Designing a nanobody against methionine sulfoxide reductase MsrA

A lone tryptophan stands out at this site on peptide methionine sulfoxide reductase MsrA, an enzyme that repairs oxidized methionine. It shares the site with tyrosines, histidines and charged residues, spread over helices and loops. All structures and binding effects here are model predictions, and experiments might show something different.

The target sequence: MARTEHATFAGGCFWCMVHPFDEIPGVLQVTSGYTGGQVPHPTYEEVCQQDTGHREAVDIVFDPDQVSYETLLDIYWRQIDPLDPGGQFADRGPSYRTAIFYHSEAQRQAAEASKTRIQAKFHGPIATEILPAAPFYPAETYHQDYYRKNPVHYQRYRIGSGREQFLRQHWAD

The starting nanobody, 115 residues long: QVQLVESGGALVQPGGSLRLSCAASGFTSDILFVRWYRQAPGKEREWVAGMKIFPGGTSYEDSVKGRFTISRDDARNTVYLQMNSLKPEDTAVYYCNVITGQNYWGQGTQVTVSS

This is the structural model for those sequences.
């Protein structure tokens, strides 16, 4: 079995952070969950109180021989509003703030380099934090793969929150 | 026809309390977010508090956290903002905002906190 690595990204609502990662060759698993805080095994309701220190995030298990961490970083930046220090789109509060949680010094350096490259595209300071990895707690089953299980509600949420329009405006290829 | 009607704004002394209401009617799509904004004279409208209807959760702007509480009464289709320990800087027109896939705003209710 080839070696696997973890990439952990917070980008606001974790429903919106699963795709497209889960369809990238070399990505083995994407799990929605909570990380960065001090409360062990939190519930969604506890994290929503905005006082656990946790962020909604995805944990990505990947084969570094098939997809690079740098490739995952490039995709990550395209999923978020990197200038927003208060949350993401309609989701406000500390649990929705953006962060890259690195698992090694190599990952930290790659994340910092990617943040520097992204800074050139945006007018204003990048709010996304680069933090050491912390314990990751998987979210409740109904949160996992939400975009597949509830596609109509997910689509209305993504549009209504403002995420889809922002991404089209800034990243239309 | 979608309508949002705010009420409950008044003149109060510093340290006082008010409860704002936002009566929502005419929605044909599920409500995703309910939010309160405020606008002081000569300033931009600023976010105050928000509630995600599903799967749930509330959040607050730092200056009102601990003093303001957003809530909803599903039976009355009404959103509330309970405002305690009011300060002169809370003086503003308060707006109800509802998101379904479209963005709806009420006309606002005036809150004045006078020393």

Numbering runs sequentially along each chain, with no antibody scheme. Mutations are always in the nanobody, mostly in or beside its binding loops, CDR1 to CDR3. Each variant is built on the incumbent, the best design so far, and compared with it. The first incumbent is the starting design, which has no reliable placement on the target.

Variant 1. The mutations are S to E at position 29 and F to M at position 33, both in CDR1. The variant's predicted grip on the target tightens. A definite pose emerges, with M33 resting against target A90 and E29 grazing target R156. Flexible methionine may fit where a rigid ring does not, but the credit cannot be divided between the mutations. Both are carried forward.

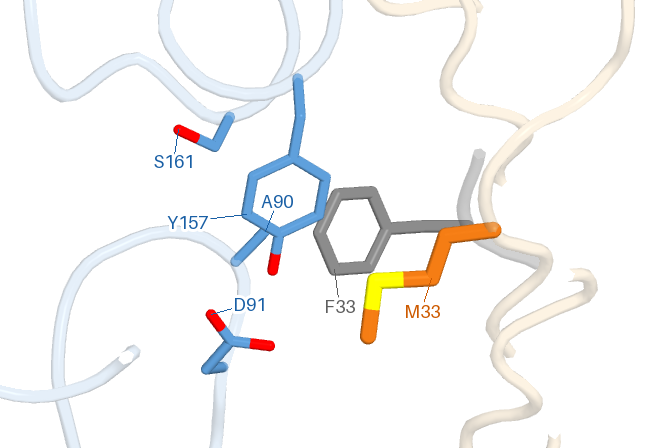
F to M at position 33 near target A90, D91 and Y157, with the old side chain gray, the new one orange and target residues blue. These views use one predicted model apiece and draw its polar contacts as dashes; the text counts only contacts that most of the models share.

Variant 2. L to M at position 32 in CDR1 comes with G to L at position 101 in CDR3. Relative to the incumbent, the pair is predicted to weaken the association. Beforehand, L32 lies against target H153, R156 and Y157, while G101 skims target R156, I159 and G160. The variant cannot be placed reliably, so its contacts offer no explanation. The incumbent stays.

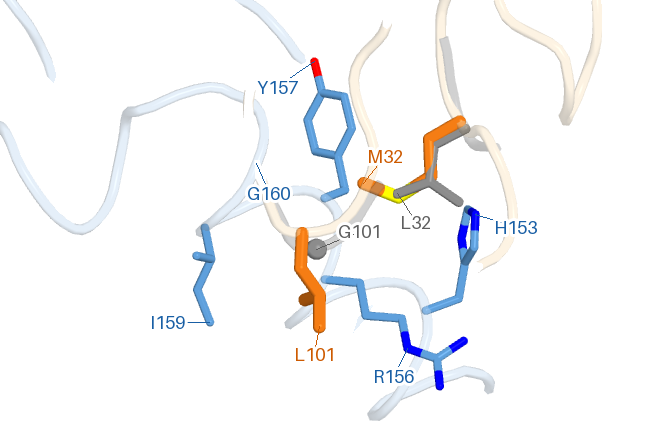
L to M at position 32 and G to L at position 101, with target H153, R156, Y157, I159 and G160.

Variant 3. With K to N at position 52 in CDR2 and Q to T at position 102 in CDR3, the modelled complex seems far more loosely bound. The incumbent's K52 forms a salt bridge with target D91 and hydrogen bonds to target Y44 and Y96; Q102 only brushes target G160. Asparagine lacks lysine's reach and charge, the likelier reason that the pose becomes uncertain. Neither mutation is kept.

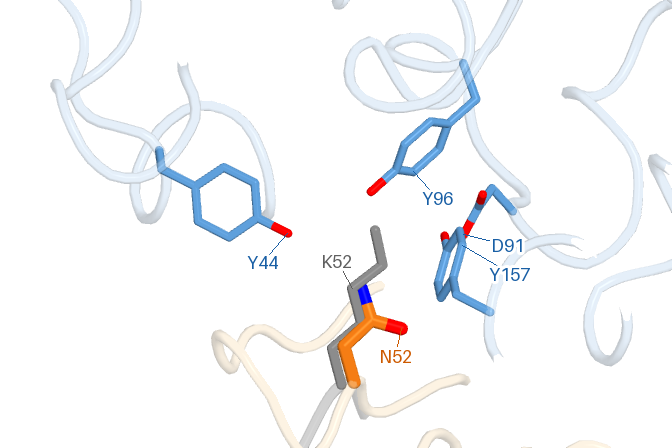
K to N at position 52, with target Y44, D91, Y96 and Y157.

Variant 4. CDR2 receives G to T at position 57 and S to N at position 59. The predicted grip loosens greatly, and no dependable pose remains. G57 has only slight contact with target E45, and S59 with target C48 and Q50. Larger residues may crowd this edge, or the loop may need glycine's backbone freedom. Both mutations are dropped.

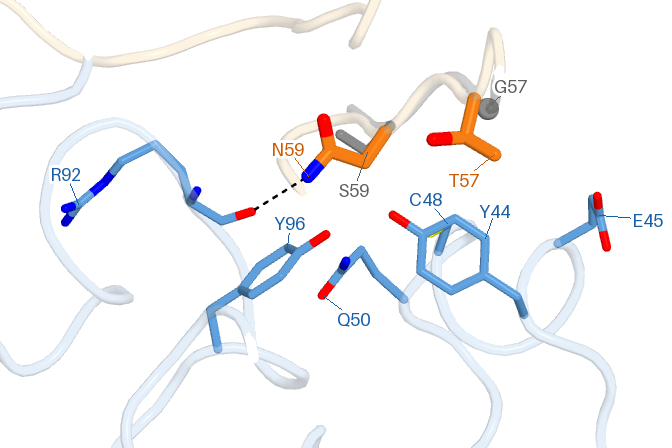
G to T at position 57 and S to N at position 59, with target residues including E45, C48 and Q50.

Variant 5. Relative to the incumbent, M to D at position 33 weakens the computed association. Methionine's nonpolar contact with target A90 gives way to a negative charge close to target D91, which probably repels it. Binder K52 also trades its hydrogen bonds to target Y44 and Y96 for one to Y157. M33 stays.

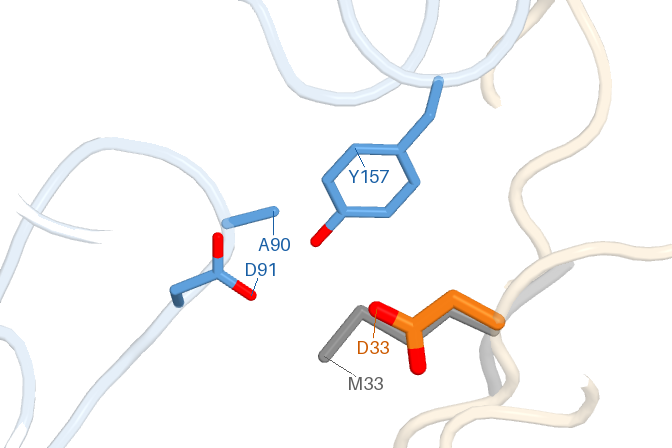
M to D at position 33, with target A90, D91 and Y157.

Variant 6. With M to Q at position 33 and P to M at position 55 in CDR2, the predicted complex seems much more loosely bound. The incumbent's P55 nestles among target W15, Y44, Y142 and H143, where a compact ring can both fit the aromatic faces and stiffen the loop. The variant gives up that ring and makes position 33 polar beside target A90. Either change could explain why it finds no settled pose, and neither is kept.

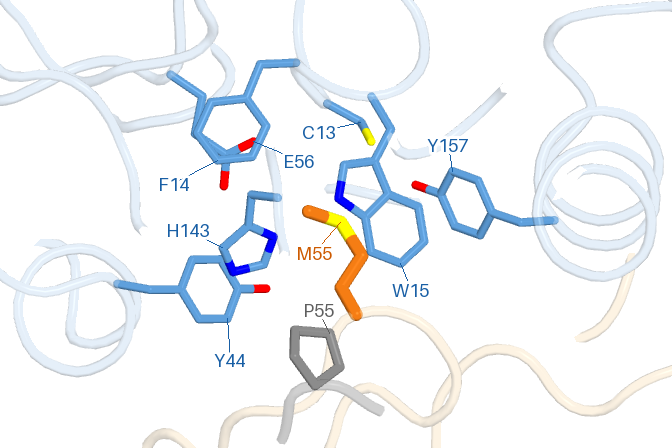
P to M at position 55, with target residues including W15, Y44 and H143.

Variant 7. The only mutation is T to I at position 58 in CDR2. The modelled grip tightens. Both residues make only glancing contact with target C48 and Q49, so the local contacts do not explain the gain. Elsewhere, binder M33 comes to rest against target Y157, which hints at a small shift in seating. I58 joins the incumbent.

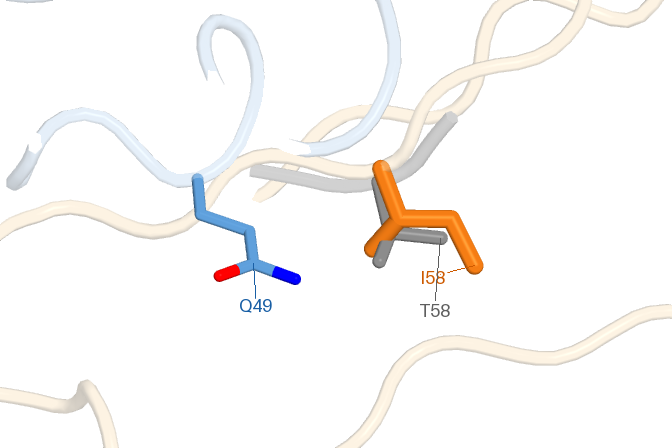
T to I at position 58, with target Q49.

Variant 8. Relative to the incumbent, L to I at position 32 with G to S at position 101 strengthens the predicted association. I32 keeps leucine's contacts with target H153, R156 and Y157. S101 presses against R156, which glycine only skims, and binder E29 gains a salt bridge to it. Closer engagement of this arginine may outweigh the lost hydrogen bonds from binder K52 to target Y44 and from binder N103 to the backbone of target G160. Both mutations are carried forward.

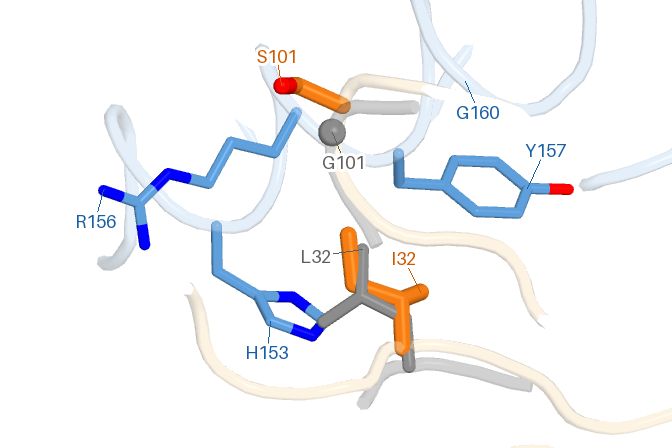
L to I at position 32 and G to S at position 101, with target H153, R156, Y157 and G160.

Variant 9. With F to I at position 54 in CDR2 and S to T at position 101, the computed complex seems more tightly bound. F54 lies against target Y142 and Y146, whereas I54 meets target H153. T101 keeps the contact with target R156, whose salt bridge passes from binder E29 to D30. Framework K65 reaches target D51, and M33 leaves target Y157. The gain may come from this wider reseating, and the pair enters the incumbent together.

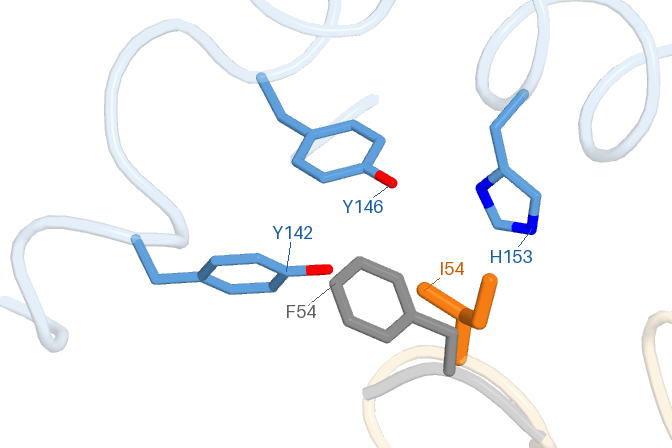
F to I at position 54, with target Y142, Y146 and H153.

Variant 10. The mutations are P to F at position 55 and I to W at position 58. The predicted grip loosens sharply. In the incumbent, P55 occupies the aromatic cluster around target W15, and the backbone of I58 hydrogen bonds to target Q49. The variant has no trustworthy pose, perhaps because the large rings overfill these places. Both are discarded.

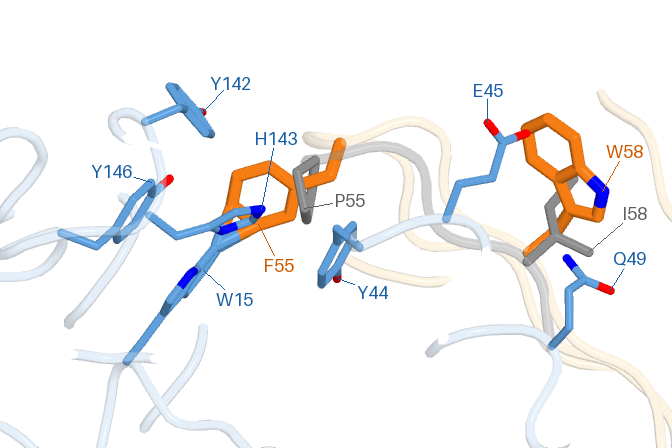
P to F at position 55 and I to W at position 58, with target residues including W15, Y44, Q49 and H143.

Variant 11. Relative to the incumbent, I to L at position 54 with I to T at position 99 in CDR3 greatly weakens the modelled association. The positions keep their partners, target H153 and G160 respectively. Binder S59 loses its hydrogen bond to the backbone of target C48, but M33 gains contacts with target Y157 and S161, and N103 bonds to the G160 backbone again. These exchanges do not readily explain so large a drop. The incumbent stays.

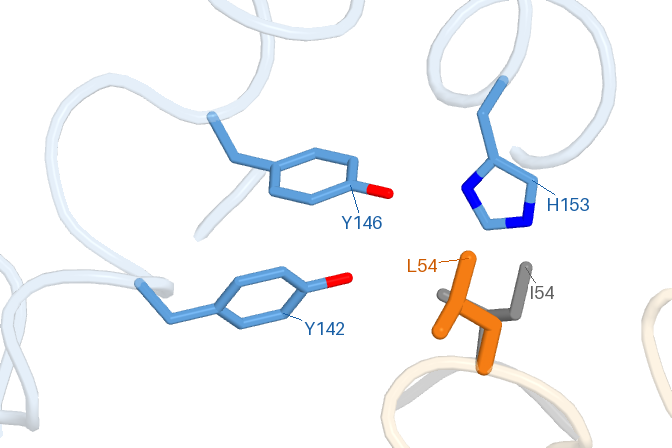
I to L at position 54, with target Y142, Y146 and H153.

Variant 12. With D to E at position 30 in CDR1 and I to F at position 54, the predicted complex seems more loosely bound. E30 preserves the salt bridge to target R156, and F54 touches target Y142 and Y146 as well as H153. The contacts give no clear cause, though the result agrees with variant 9, where the design with isoleucine also comes out ahead. Neither mutation is kept.

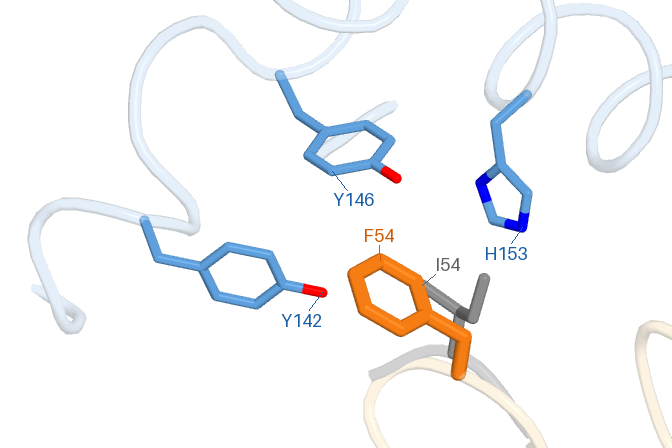
I to F at position 54, with target Y142, Y146 and H153.

Variant 13. CDR3 receives T to V at position 100 and T to G at position 101. The computed grip loosens greatly. Position 100 goes from light contact with target R156 and G160 to a backbone hydrogen bond with R156. G101 bonds backbone to backbone with G160, but has no side chain to lay against R156. Binder D30 loses its salt bridge, and K65 loses contact with target Q49 and D51, so the new bonds apparently cost more than they return. Both threonines stay.

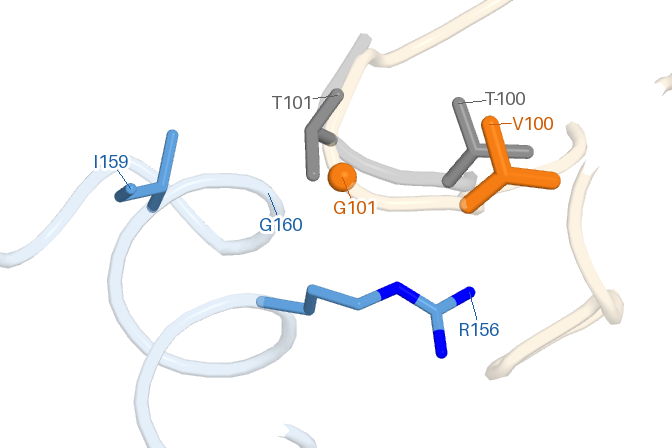
T to V at position 100 and T to G at position 101, with target R156, I159 and G160.

Variant 14. Relative to the incumbent, R to G at position 35, at the end of CDR1, weakens the predicted association. R35 lies against target A90 and donates a hydrogen bond to its backbone, while glycine makes no lasting contact. Since this mutation comes alone, it is direct evidence that the arginine contributes in the model. R35 is retained.

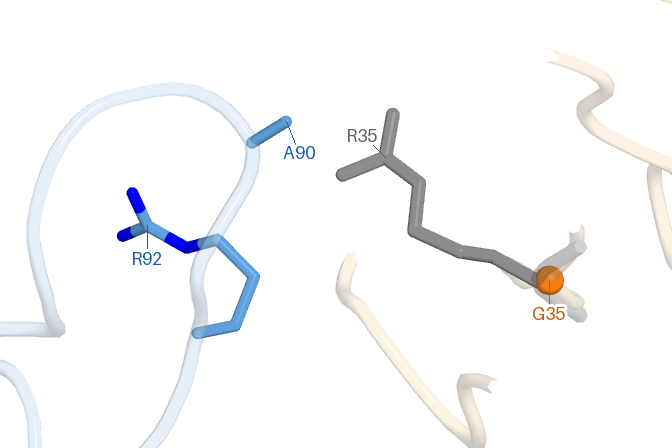
R to G at position 35, with target A90 and R92.

Variant 15. With I to V at position 54 and S to L at position 59, the modelled complex seems more loosely bound. V54 still meets target H153. L59 leans on target C48 and Y96, but cannot make serine's hydrogen bond to the C48 backbone. That lost bond or valine's smaller surface could be responsible. The incumbent stays.

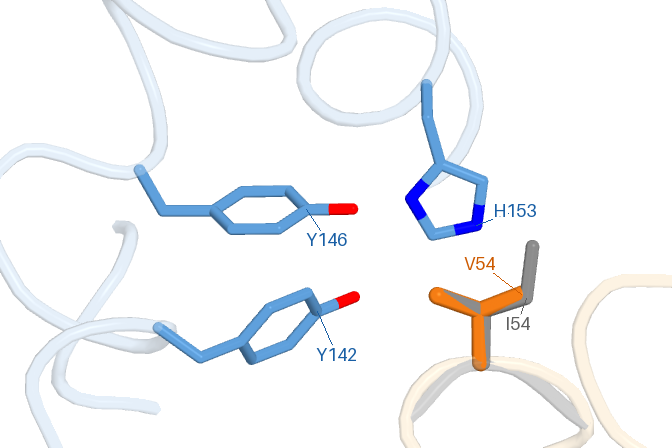
I to V at position 54, with target Y142, Y146 and H153.

Variant 16. The mutations are R to I at position 35 and I to E at position 54. The predicted grip loosens. I35 touches target A90 without arginine's hydrogen bond. E54 keeps target H153 and adds hydrogen bonds to target Y142 and Y146, while framework W47 gains target G93. These additions apparently fail to offset the losses, which include the salt bridge from binder D30 to target R156 and K65's contact with target D51. Neither mutation is kept.

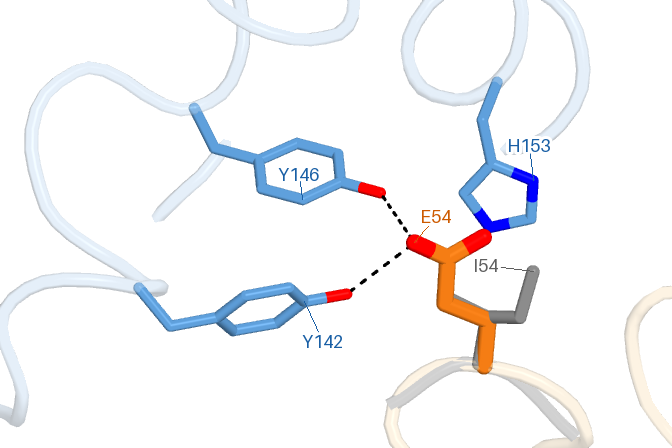
I to E at position 54, with target Y142, Y146 and H153.

Variant 17. Relative to the incumbent, I to E at position 32 with I to W at position 58 greatly weakens the computed association. E32 trades nonpolar contact with target R156 and Y157 for a salt bridge to R156 and a hydrogen bond to target H153. W58 only grazes target C48 and Q49, lacking the backbone hydrogen bond of I58, and binder S59 and K65 lose contacts along that edge. Tryptophan is a suspect, as in variant 10, although burying glutamate may also be costly. Both are dropped.

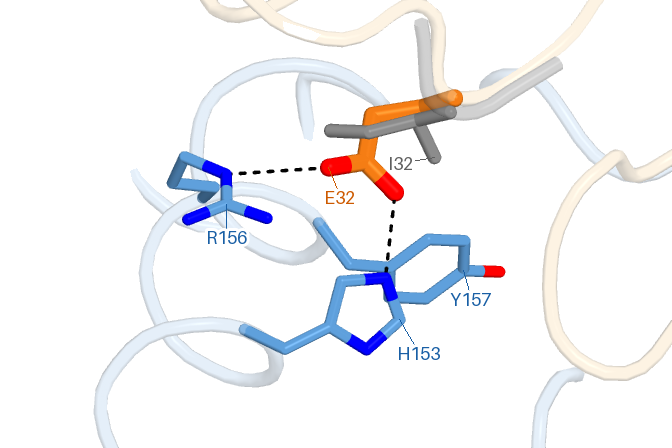
I to E at position 32, with target H153, R156 and Y157.

Variant 18. With R to F at position 35 and T to Y at position 101, the predicted complex seems far more loosely bound. F35 touches target A90 but forfeits the hydrogen bond. Y101 keeps target R156, reaches I159 and bonds backbone to backbone with G160. Meanwhile binder I32 leaves R156, M33 shifts from A90 to target Y157, and S59 loses its bond to target C48, suggesting that the rings displace the nanobody. The incumbent stays.

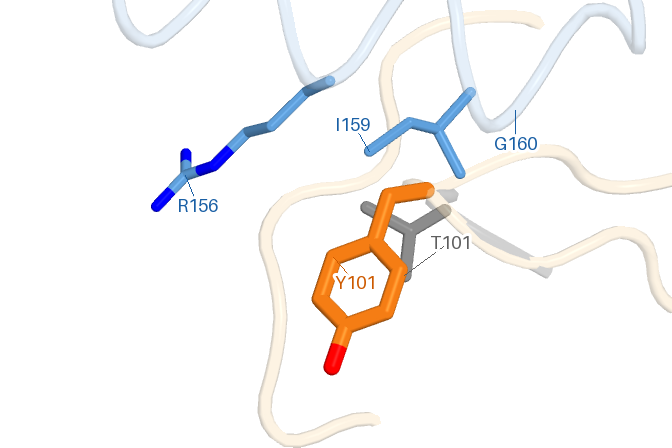
T to Y at position 101, with target R156, I159 and G160.

The best design overall is variant 9, which differs from the start by E29, I32, M33, I54, I58 and T101. It is predicted to bind far better than the start, through a confidently modelled interface.

Its sequence: QVQLVESGGALVQPGGSLRLSCAASGFTEDIIMVRWYRQAPGKEREWVAGMKIIPGGISYEDSVKGRFTISRDDARNTVYLQMNSLKPEDTAVYYCNVITTQNYWGQGTQVTVSS

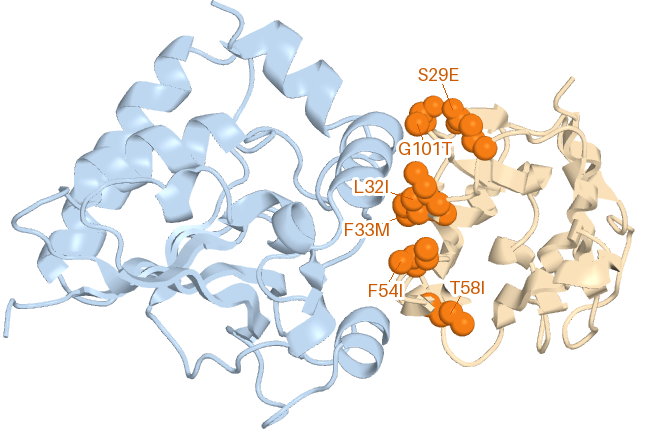
The whole final complex, with the target pale blue, the nanobody pale orange and the side chains that differ from the start as orange spheres.

What does this target want from a binder? The predictions favor a compact proline at position 55 among target W15, Y44, Y142 and H143, and isoleucine at 54 against H153. Around target A90 and D91, they favor nonpolar methionine at 33, a hydrogen-bonding arginine at 35, and a long, positive lysine at 52 that also reaches Y96 and Y157. Framework W47 covers neighboring R92.

Target R156 is best served by aspartate at 30, with modest branched side chains, I32 and T101, beside it and I99 against target G160. Along target C48 to D51, the favored residues are isoleucine at 58, a small hydrogen-bonding serine at 59 and a positive lysine at 65.

The predictions disfavor negative charge at 33 and removal of the arginine at 35. Bulky replacements at 55, 58 and 101 also fare poorly, though only ever alongside another mutation, so that evidence is less direct. Finally, a new hydrogen bond or salt bridge is a poor bargain in these models when it comes with the loss of established contacts elsewhere.